The target is a DUF3253 domain-containing protein from Flavobacteriales, and the sequence used here may represent a single domain of it. The site under study combines helical surface with a strand and nearby loops, including the C-terminal tail.

Target sequence: MKNISTTIMKFAESRGLEKTFCPSEVARELFPETWRKEMERVRLEADKLVKAKKIEVVQKGVVQSKLPSQLTGPIRLRISHN

The binder is a nanobody (VHH) of 118 residues, starting from this sequence: EVQLVESGGGLVQAGGSLRLSCAASGSTSGRFLMRWYRQAPGKQRELVASIFSNGGIGYVDSVKGRFTISRDNAENTLYLQMNSLKPEDTAVYYCWDLVLTPSVNDYWGQGTQVTVSS

Here is the predicted structure of the unmutated complex.
């Protein structure tokens, strides 16, 4: 089974340094029939990658200091510029 | 565990060129994202260039058109070709490697000094 964390990183790779992607794209890839139910799990895995400074979360075009799971509304992810 | 060793730094006149190398050894399976960073005296470390395992490449604006990142997968070696060097490129240059296994881990080299004289 594909790992959520590594799938997040593969999406970041496909977008390159500047472009973002939605966590739902990861969920749809891994869990095509149940992706909406898996969204919380995907955000929690993204939290780990943000804490490790491997990805960053963007909302309304701005990199956020809060974790993916702590933000309300649409978010996007991208490879960390750190 | 991955070990990274940089080489190729030195003193060069403005307008000159240098090629940096970064040899990787150890557990090199799963290499995913490789980067060059630099740190000038009294400044924070900054990203210079990135290359993904799929070949995707990116540069910071200040080096675009002058620097080229590349790699040799057979030799586990990362390169940075630096042309049209400026005094503001003076820094310690660090190689960085991100490895995907079930976990996501990164590794740093010890750095190589580049000094560009006017």
């Amino acid at each position: 089974m594909k790992n959520i964390s590594t799938t997040i990183m593969k999406f970041a790779e496909s977008r390159g340094l500047e472009k973002t992607f939605c966590p739902s794209e990861v969920a749809r890839e891994l869990f095509p029939e149940t992706w909406r139910k898996e969204m919380e799990r995907v955000r929690l895995e993204a939290d780990k990658l943000v804490k490790a400074k491997k990805i960053e979360v963007v909302q309304k075009g701005v990199v956020q200091s809060k974790l993916p799971s702590q933000l309300t509304g649409p978010i996007r992810l991208r490879i960390s510029h750190n | 565990e991955v070990q990274l060793v940089e080489s190729g730094g030195g003193l060069v006149q403005a307008g000159g060129s240098l090629r940096l190398s970064c040899a990787a050894s150890g557990s090199t399976s799963g290499r995913f994202l490789m980067r060059w960073y630099r740190q000038a005296p009294g400044k924070q470390r900054e990203l210079v260039a990135s290359i993904f395992s799929n070949g995707g490449i990116g540069y910071v604006d200040s080096v675009k058109g002058r620097f080229t990142i590349s790699r040799d997968n057979a030799e586990n070696t990362l390169y940075l070709q630096m042309n049209s060097l400026k005094p503001e490129d003076t820094a310690v240059y660090y190689c960085w490697d991100l490895v995907l296994t079930p976990s996501v881990n990164d590794y740093w080299g010890q750095g190589t000094q580049v000094t560009v004289s006017s």

Residues are numbered sequentially along each chain, without an antibody numbering scheme. All structures and outcomes are computed rather than measured, with the effect of each swap inferred from the predicted interface.

In the starting complex, the nanobody's CDR1 places Phe32 against target Met9, Lys10 and Glu13, and Leu33 against target Ile79, while Arg35 hydrogen-bonds to the target backbone at Ser80. CDR2 covers target Glu13, Gly16, Leu17 and Ile79, and CDR3 meets target Met9, Lys10, Leu49 and Lys54. Tyr37 of the nanobody framework reaches target Asn82. Each design is made from, and compared with, the current lead, meaning the best sequence so far. Swaps are always in the binder.

Changing Leu98 to Arg in CDR3 is predicted to weaken binding greatly. The leucine rests against target Lys54, whereas the arginine design has no reliable placement on the target. A plausible cause is that a nonpolar partner for the lysine's hydrocarbon stem gives way to a like charge. Leu98 stays.

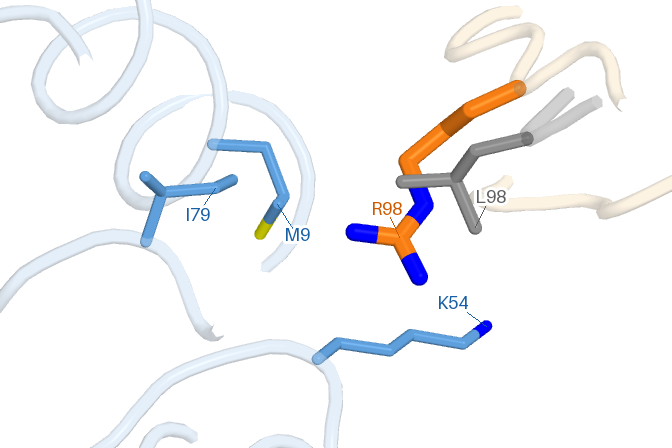
Leu98 to Arg beside target Met9, Lys54 and Ile79, with the old side chain in gray, the new one in orange and target residues in blue. Dashes in these pictures mark polar contacts in a single prediction; the description keeps to bonds found in a majority of the models.

With Ser53 to Lys in CDR2, computed binding goes up. The serine hydrogen-bonds to target Glu13, while the lysine only grazes that residue, so direct contacts do not explain the gain. Attraction between opposite charges, which needs no close packing, may be responsible. This design becomes the current lead.

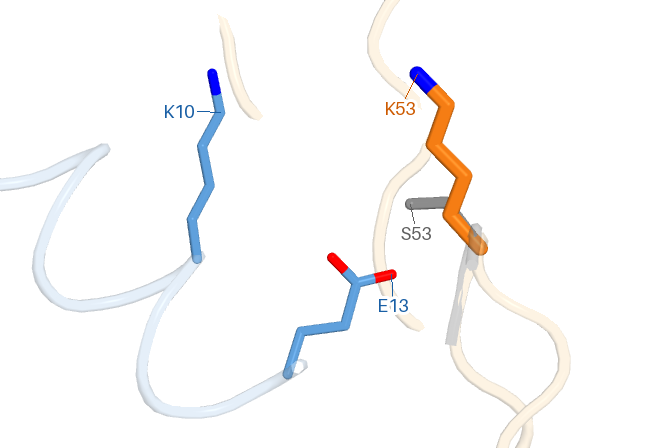
Ser53 to Lys, with target Lys10 and Glu13.

Pairing Ser50 to Gly with Asn54 to His makes the modelled interaction much weaker. In the current lead, Ser50 lies against target Leu17, and Asn54 touches target Glu13 and hydrogen-bonds to it through its own backbone. The new design yields no dependable complex. Glycine may loosen CDR2, or the histidine ring may fit poorly, but the effects cannot be separated and neither swap is kept.

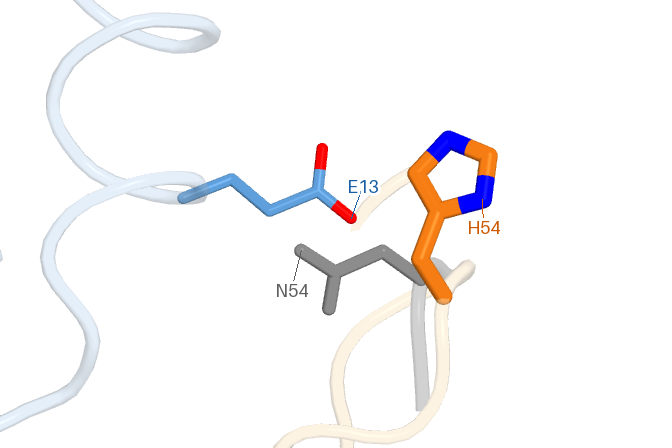
Asn54 to His next to target Glu13.

Phe52 to Leu, also in CDR2, sends computed binding sharply down. The leucine reaches the same target residues as the ring: Glu13, Gly16, Leu17 and Ile79. Elsewhere, binder Leu33 leaves target Ile79 and binder Pro102 loses its backbone hydrogen bond to target Asn3, although binder Val104 gains contact with target Lys54. In this sequence context, the cost seems to arise from how the rest of the interface settles. The swap is set aside.

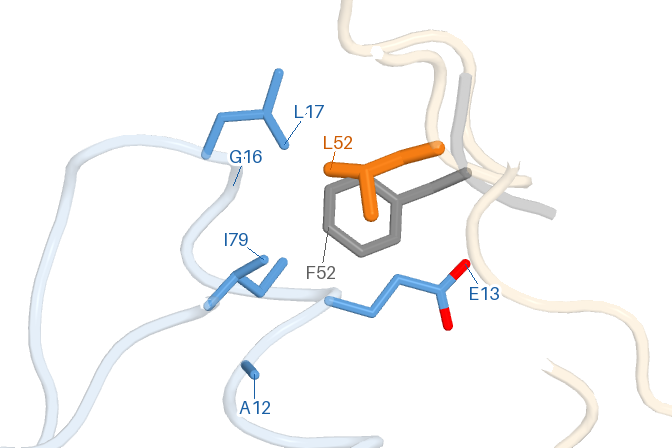
Phe52 to Leu among target Ala12, Glu13, Gly16, Leu17 and Ile79.

Swapping Phe32 to Val in CDR1 leaves predicted binding about the same. The ring spans target Met9, Lys10 and Glu13, of which the smaller valine keeps only Glu13. Binder Leu100 picks up target Lys10, and binder Val104 picks up target Lys54, while binder Ser50, Asn54 and Trp96 lose their packing against the target. These gains and losses may roughly cancel, and the current lead is unchanged.

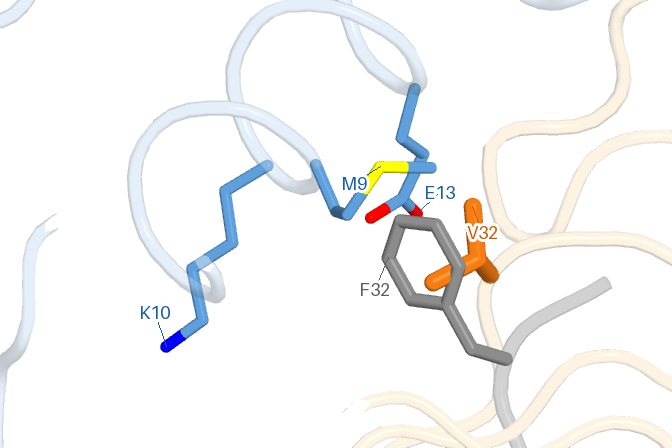
Phe32 to Val, with target Met9, Lys10 and Glu13.

When Phe32 to Val and Phe52 to Leu are made together, the modelled interaction gets stronger. Val32 again keeps only target Glu13, and Leu52 covers target Glu13, Gly16 and Leu17 but gives up Ile79. In CDR3, Leu100 gains target Lys10 and Val104 gains target Thr6. Binder Asn54 trades its earlier contacts with target Glu13 for a hydrogen bond to that residue's backbone.

Neither swap helps alone, so the benefit belongs to the pair. Both rings border the same stretch of target helix, and shrinking them together may let the nanobody seat itself in a way that shrinking just one does not. Both swaps join Lys53 in the current lead.

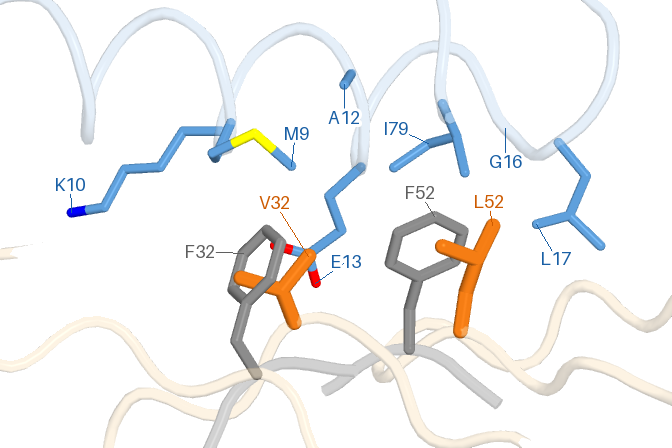
Phe32 to Val and Phe52 to Leu, with target residues including Met9, Lys10, Glu13, Leu17 and Ile79.

A design carrying Arg35 to Val and Val104 to Leu is predicted to bind far more weakly. Before the swaps, Arg35 hydrogen-bonds to the backbone of target Ser80, and Val104 nestles among target Ser5, Thr6, Met9 and Leu49. Afterwards, the nanobody's position is uncertain. A valine side chain cannot donate that hydrogen bond, and leucine may crowd the helical patch, so either could contribute. Both are dropped.

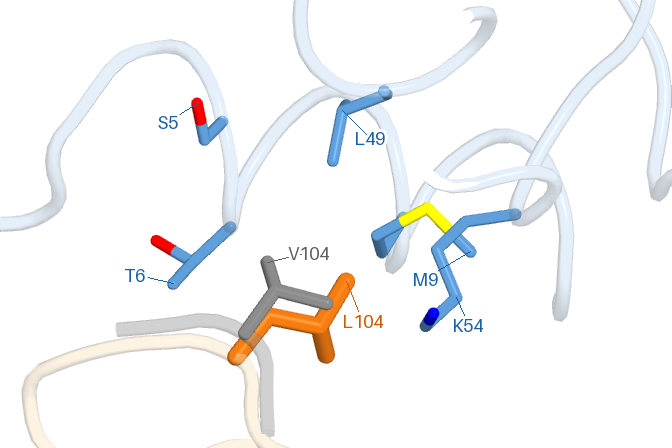
Val104 to Leu, overlaid on the earlier pose, with target Ser5, Thr6, Met9, Leu49 and Lys54.

Computed binding falls steeply with Arg35 to Tyr plus Ser50 to Tyr. The original residues engage the target's Ser80 backbone and Leu17, respectively, and no convincing arrangement emerges with the tyrosines. Loss of the arginine, crowding by the rings, or both could account for this. The current lead stands.

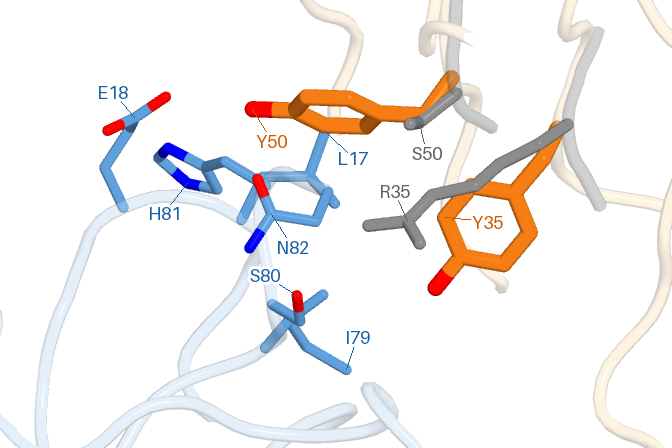
Arg35 to Tyr and Ser50 to Tyr, overlaid on the earlier pose, near target Leu17, Glu18 and Ile79 to Asn82.

In CDR3, Trp96 to Leu together with Ser103 to Gln is predicted to weaken binding substantially. Trp96 lies against target Lys54 and Ser103 just brushes target Thr6, but neither replacement holds a consistent contact. The nanobody shifts: its Val99 backbone gains a hydrogen bond to target Lys54, while its Tyr37 leaves target Asn82 and its Leu100 leaves target Thr6. The large tryptophan ring may help set the orientation, though this design does not isolate it. Neither swap is retained.

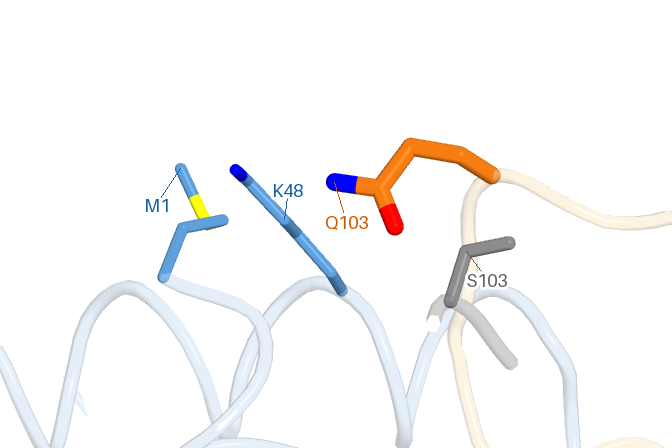
Ser103 to Gln, with the old binder overlaid on the new pose and target Met1 and Lys48 drawn.

Leu33 to Phe in CDR1 makes the modelled interaction weaker. The ring keeps the leucine's contact with target Ile79 and adds target Met9, and binder Asn54 regains a hydrogen bond from its backbone to target Glu13. These added contacts do not explain the decline, although a rigid ring might fit less comfortably here. Leu33 stays.

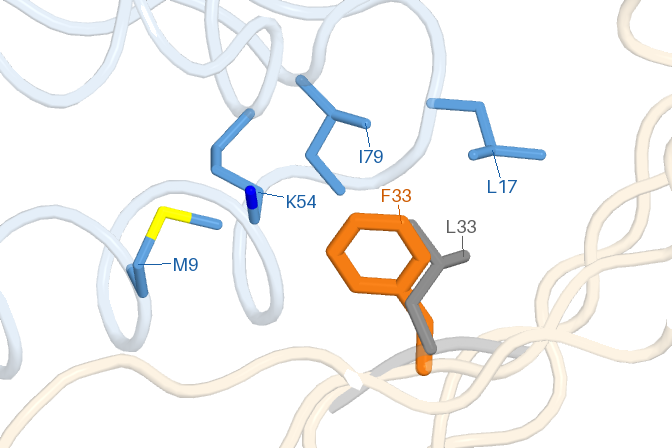
Leu33 to Phe amid target Met9, Leu17, Lys54 and Ile79.

Combining Lys53 to Arg with Asp106 to Arg brings computed binding far down. Binder Lys53 has only a glancing contact with target Glu13, whereas binder Asp106 lies against target Lys54 and forms a salt bridge with it. The new design cannot be placed with confidence. The first swap preserves charge and the second turns an attraction into a likely repulsion, making Arg106 the more probable cause, though it is not tested alone. Both are discarded.

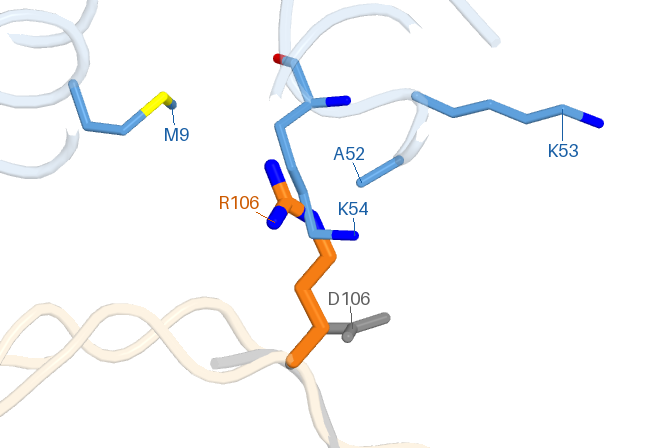
Asp106 to Arg, overlaid on the earlier pose, with target Met9, Ala52, Lys53 and Lys54.

Ser50 to Gln in CDR2 is predicted to strengthen binding. Glutamine preserves the serine's contact with target Leu17 and also hydrogen-bonds to the backbone of target Ser80. Binder Arg35 adds a hydrogen bond to the backbone of target Lys53, binder Leu52 now reaches target Ile79, and binder Val104 meets target Lys54. Framework Tyr37 lets go of target Asn82. The longer polar side chain appears to bridge a gap that serine cannot, and Gln50 is carried forward in the current lead.

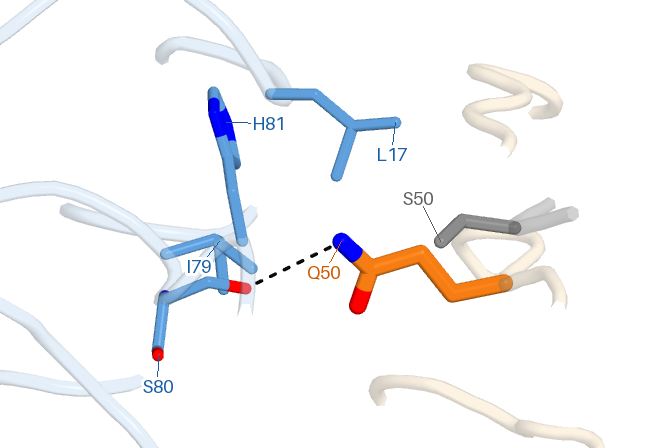
Ser50 to Gln, with target Leu17, Ile79, Ser80 and His81.

With Arg35 to Gln, the modelled interaction becomes far weaker. The arginine hydrogen-bonds to the target backbone at both Lys53 and Ser80, and the glutamine design has no well-defined binding mode. Glutamine can also donate hydrogen bonds, which suggests that arginine's reach, charge or branched guanidinium group matters beyond simple polarity. Arg35 is kept.

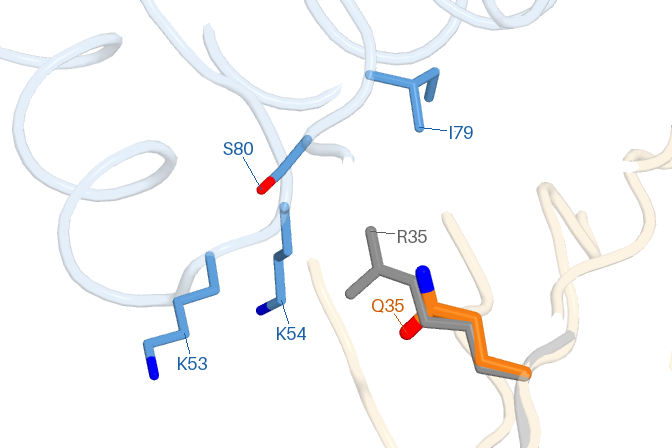
Arg35 to Gln, overlaid on the earlier pose, with target Lys53, Lys54, Ile79 and Ser80.

Changing Asn54 to Val has little effect on computed binding. A hydrogen bond to the backbone of target Glu13 is exchanged for packing against the same residue. That bond therefore seems replaceable, but with no clear gain the current lead keeps its asparagine.

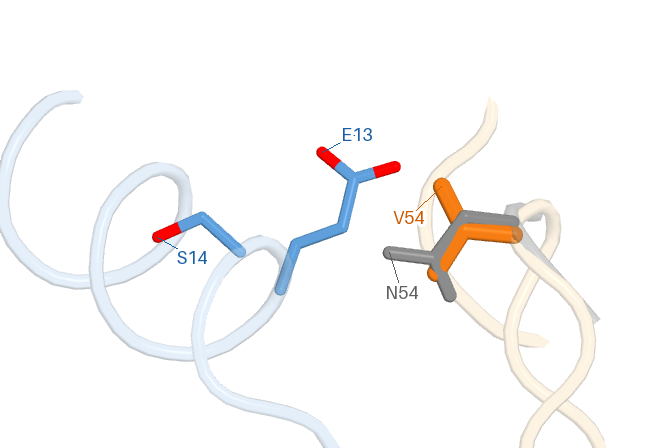
Asn54 to Val beside target Glu13 and Ser14.

Arg35 to Leu is predicted to weaken binding severely. A leucine side chain cannot reproduce the hydrogen bonds to the target backbone at Lys53 and Ser80, and no trustworthy complex results. Nonpolar bulk appears to be no more of a substitute than glutamine's neutral amide, and the swap is not adopted.

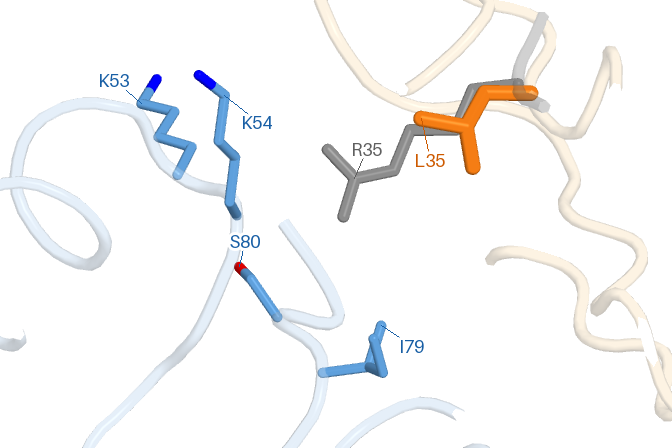
Arg35 to Leu, overlaid on the earlier pose, near target Lys53, Lys54, Ile79 and Ser80.

After Leu33 to Asn, computed binding drops a long way. The leucine sits against target Ile79, which the asparagine scarcely reaches. New contacts with target Glu13, from binder Lys53 and the backbone of binder Asn54, do not compensate. The likely problem is a polar amide facing a hydrocarbon side chain that offers it no hydrogen-bonding partner. Leu33 remains.

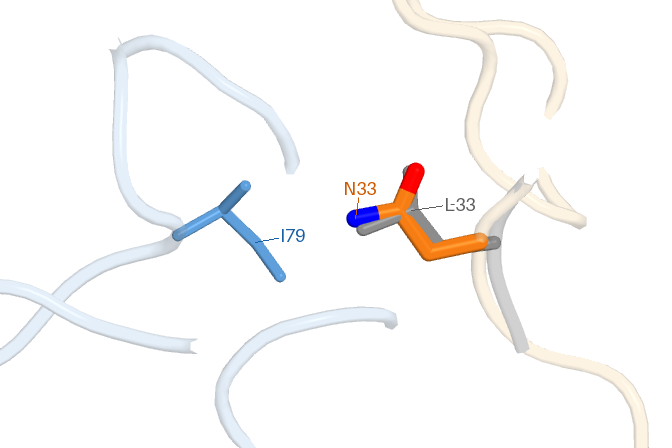
Leu33 to Asn next to target Ile79.

Swapping Val104 to Gln in CDR3 weakens the modelled interaction. Valine touches target Ser5, Thr6, Met9, Leu49 and Lys54, while glutamine retains only Ser5. A longer, polar side chain seems ill suited to the nonpolar surface around target Met9 and Leu49, and the current lead keeps Val104.

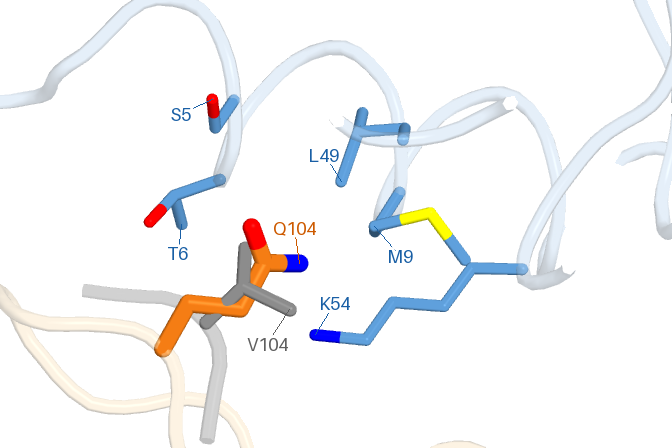
Val104 to Gln, with target Ser5, Thr6, Met9, Leu49 and Lys54.

Val32 to Lys in CDR1 causes a large fall in predicted binding. The lysine lies against target Glu13 as the valine does, with no salt bridge appearing, and binder Val104 loses target Leu49. The contacts only partly explain so large an effect. Since both phenylalanine and valine are tolerated here, the charge may be unwelcome close to target Met9 and Lys10. Val32 stays.

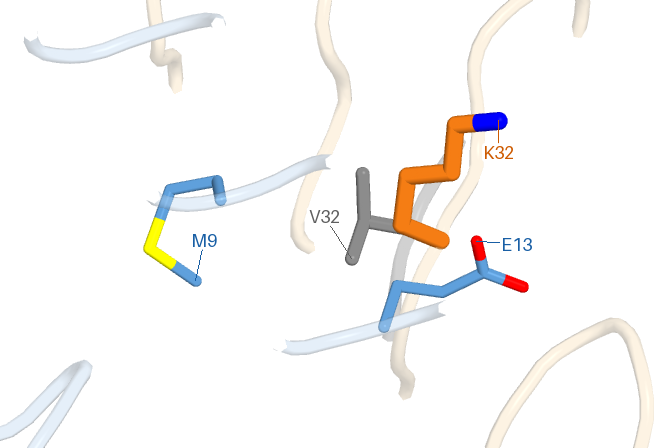
Val32 to Lys beside target Met9 and Glu13.

Making Gln50 to Ser along with Val104 to Gly leaves the modelled interaction much weaker. The swaps remove the amide that bonds to the backbone of target Ser80 and the side chain that sits among target Ser5, Thr6, Met9, Leu49 and Lys54, and the nanobody is no longer reliably positioned. This design differs only at position 104 from the previous lead, which has Ser50 and a defined interface. That comparison points to glycine, probably through lost packing or a more flexible loop. Neither swap is kept.

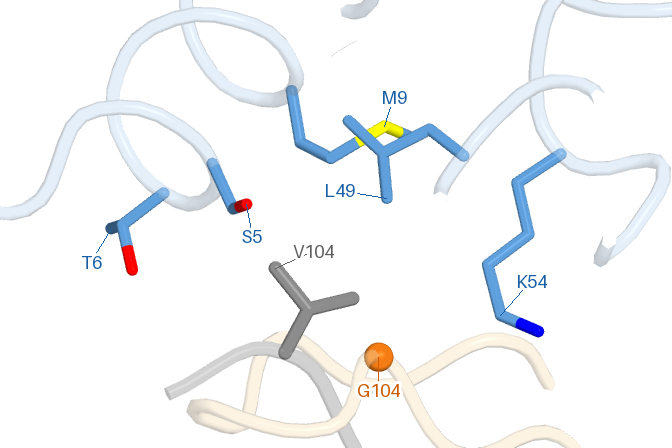
Val104 to Gly, overlaid on the earlier pose, with target Ser5, Thr6, Met9, Leu49 and Lys54.

The best design overall carries Phe32 to Val, Ser50 to Gln, Phe52 to Leu and Ser53 to Lys. Its computed binding is far stronger than that of the starting nanobody, and its interface is predicted with confidence.

Final sequence: EVQLVESGGGLVQAGGSLRLSCAASGSTSGRVLMRWYRQAPGKQRELVAQILKNGGIGYVDSVKGRFTISRDNAENTLYLQMNSLKPEDTAVYYCWDLVLTPSVNDYWGQGTQVTVSS

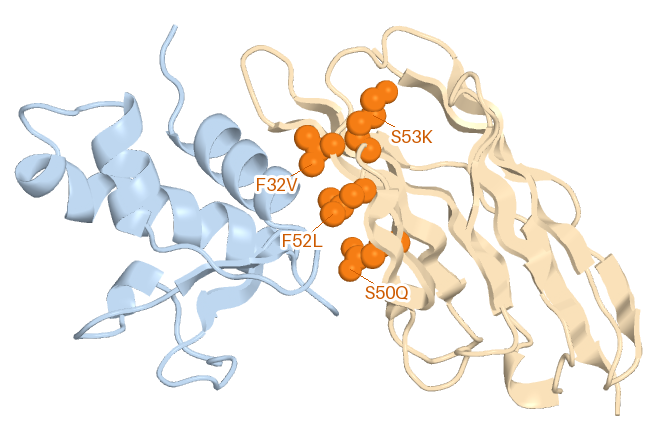
The whole final complex, with the target in pale blue, the binder in pale orange and side chains that differ from the start as orange spheres.

Against this target, the predictions favor long polar side chains that reach the target's backbone, flanked by medium-sized aliphatic ones. Binder Arg35 bonds to the backbone at target Lys53 and Ser80, and every design that replaces it loses a defined complex. Binder Gln50 reinforces the attachment at Ser80. Binder position 33 does best with leucine against target Ile79, and position 104 with a compact valine against target Met9 and Leu49. Around target Glu13, binder Val32 and Leu52 are preferred to the original phenylalanines, but only as a pair. Nearby, lysine is favored over serine at binder position 53, and position 54 accepts asparagine or valine. Target Lys54 is met by packing from binder Trp96 and Leu98 and a salt bridge from binder Asp106, although only Leu98 is tested alone.

The predictions argue against placing positive charge near target Lys54 or at binder position 32, putting an aromatic ring or an amide at position 33, and giving position 104 a long polar side chain or none at all. They also caution against judging a swap by its own contacts, since added packing can accompany weaker computed binding, and a swap that is costly alone can help when a neighbor changes with it.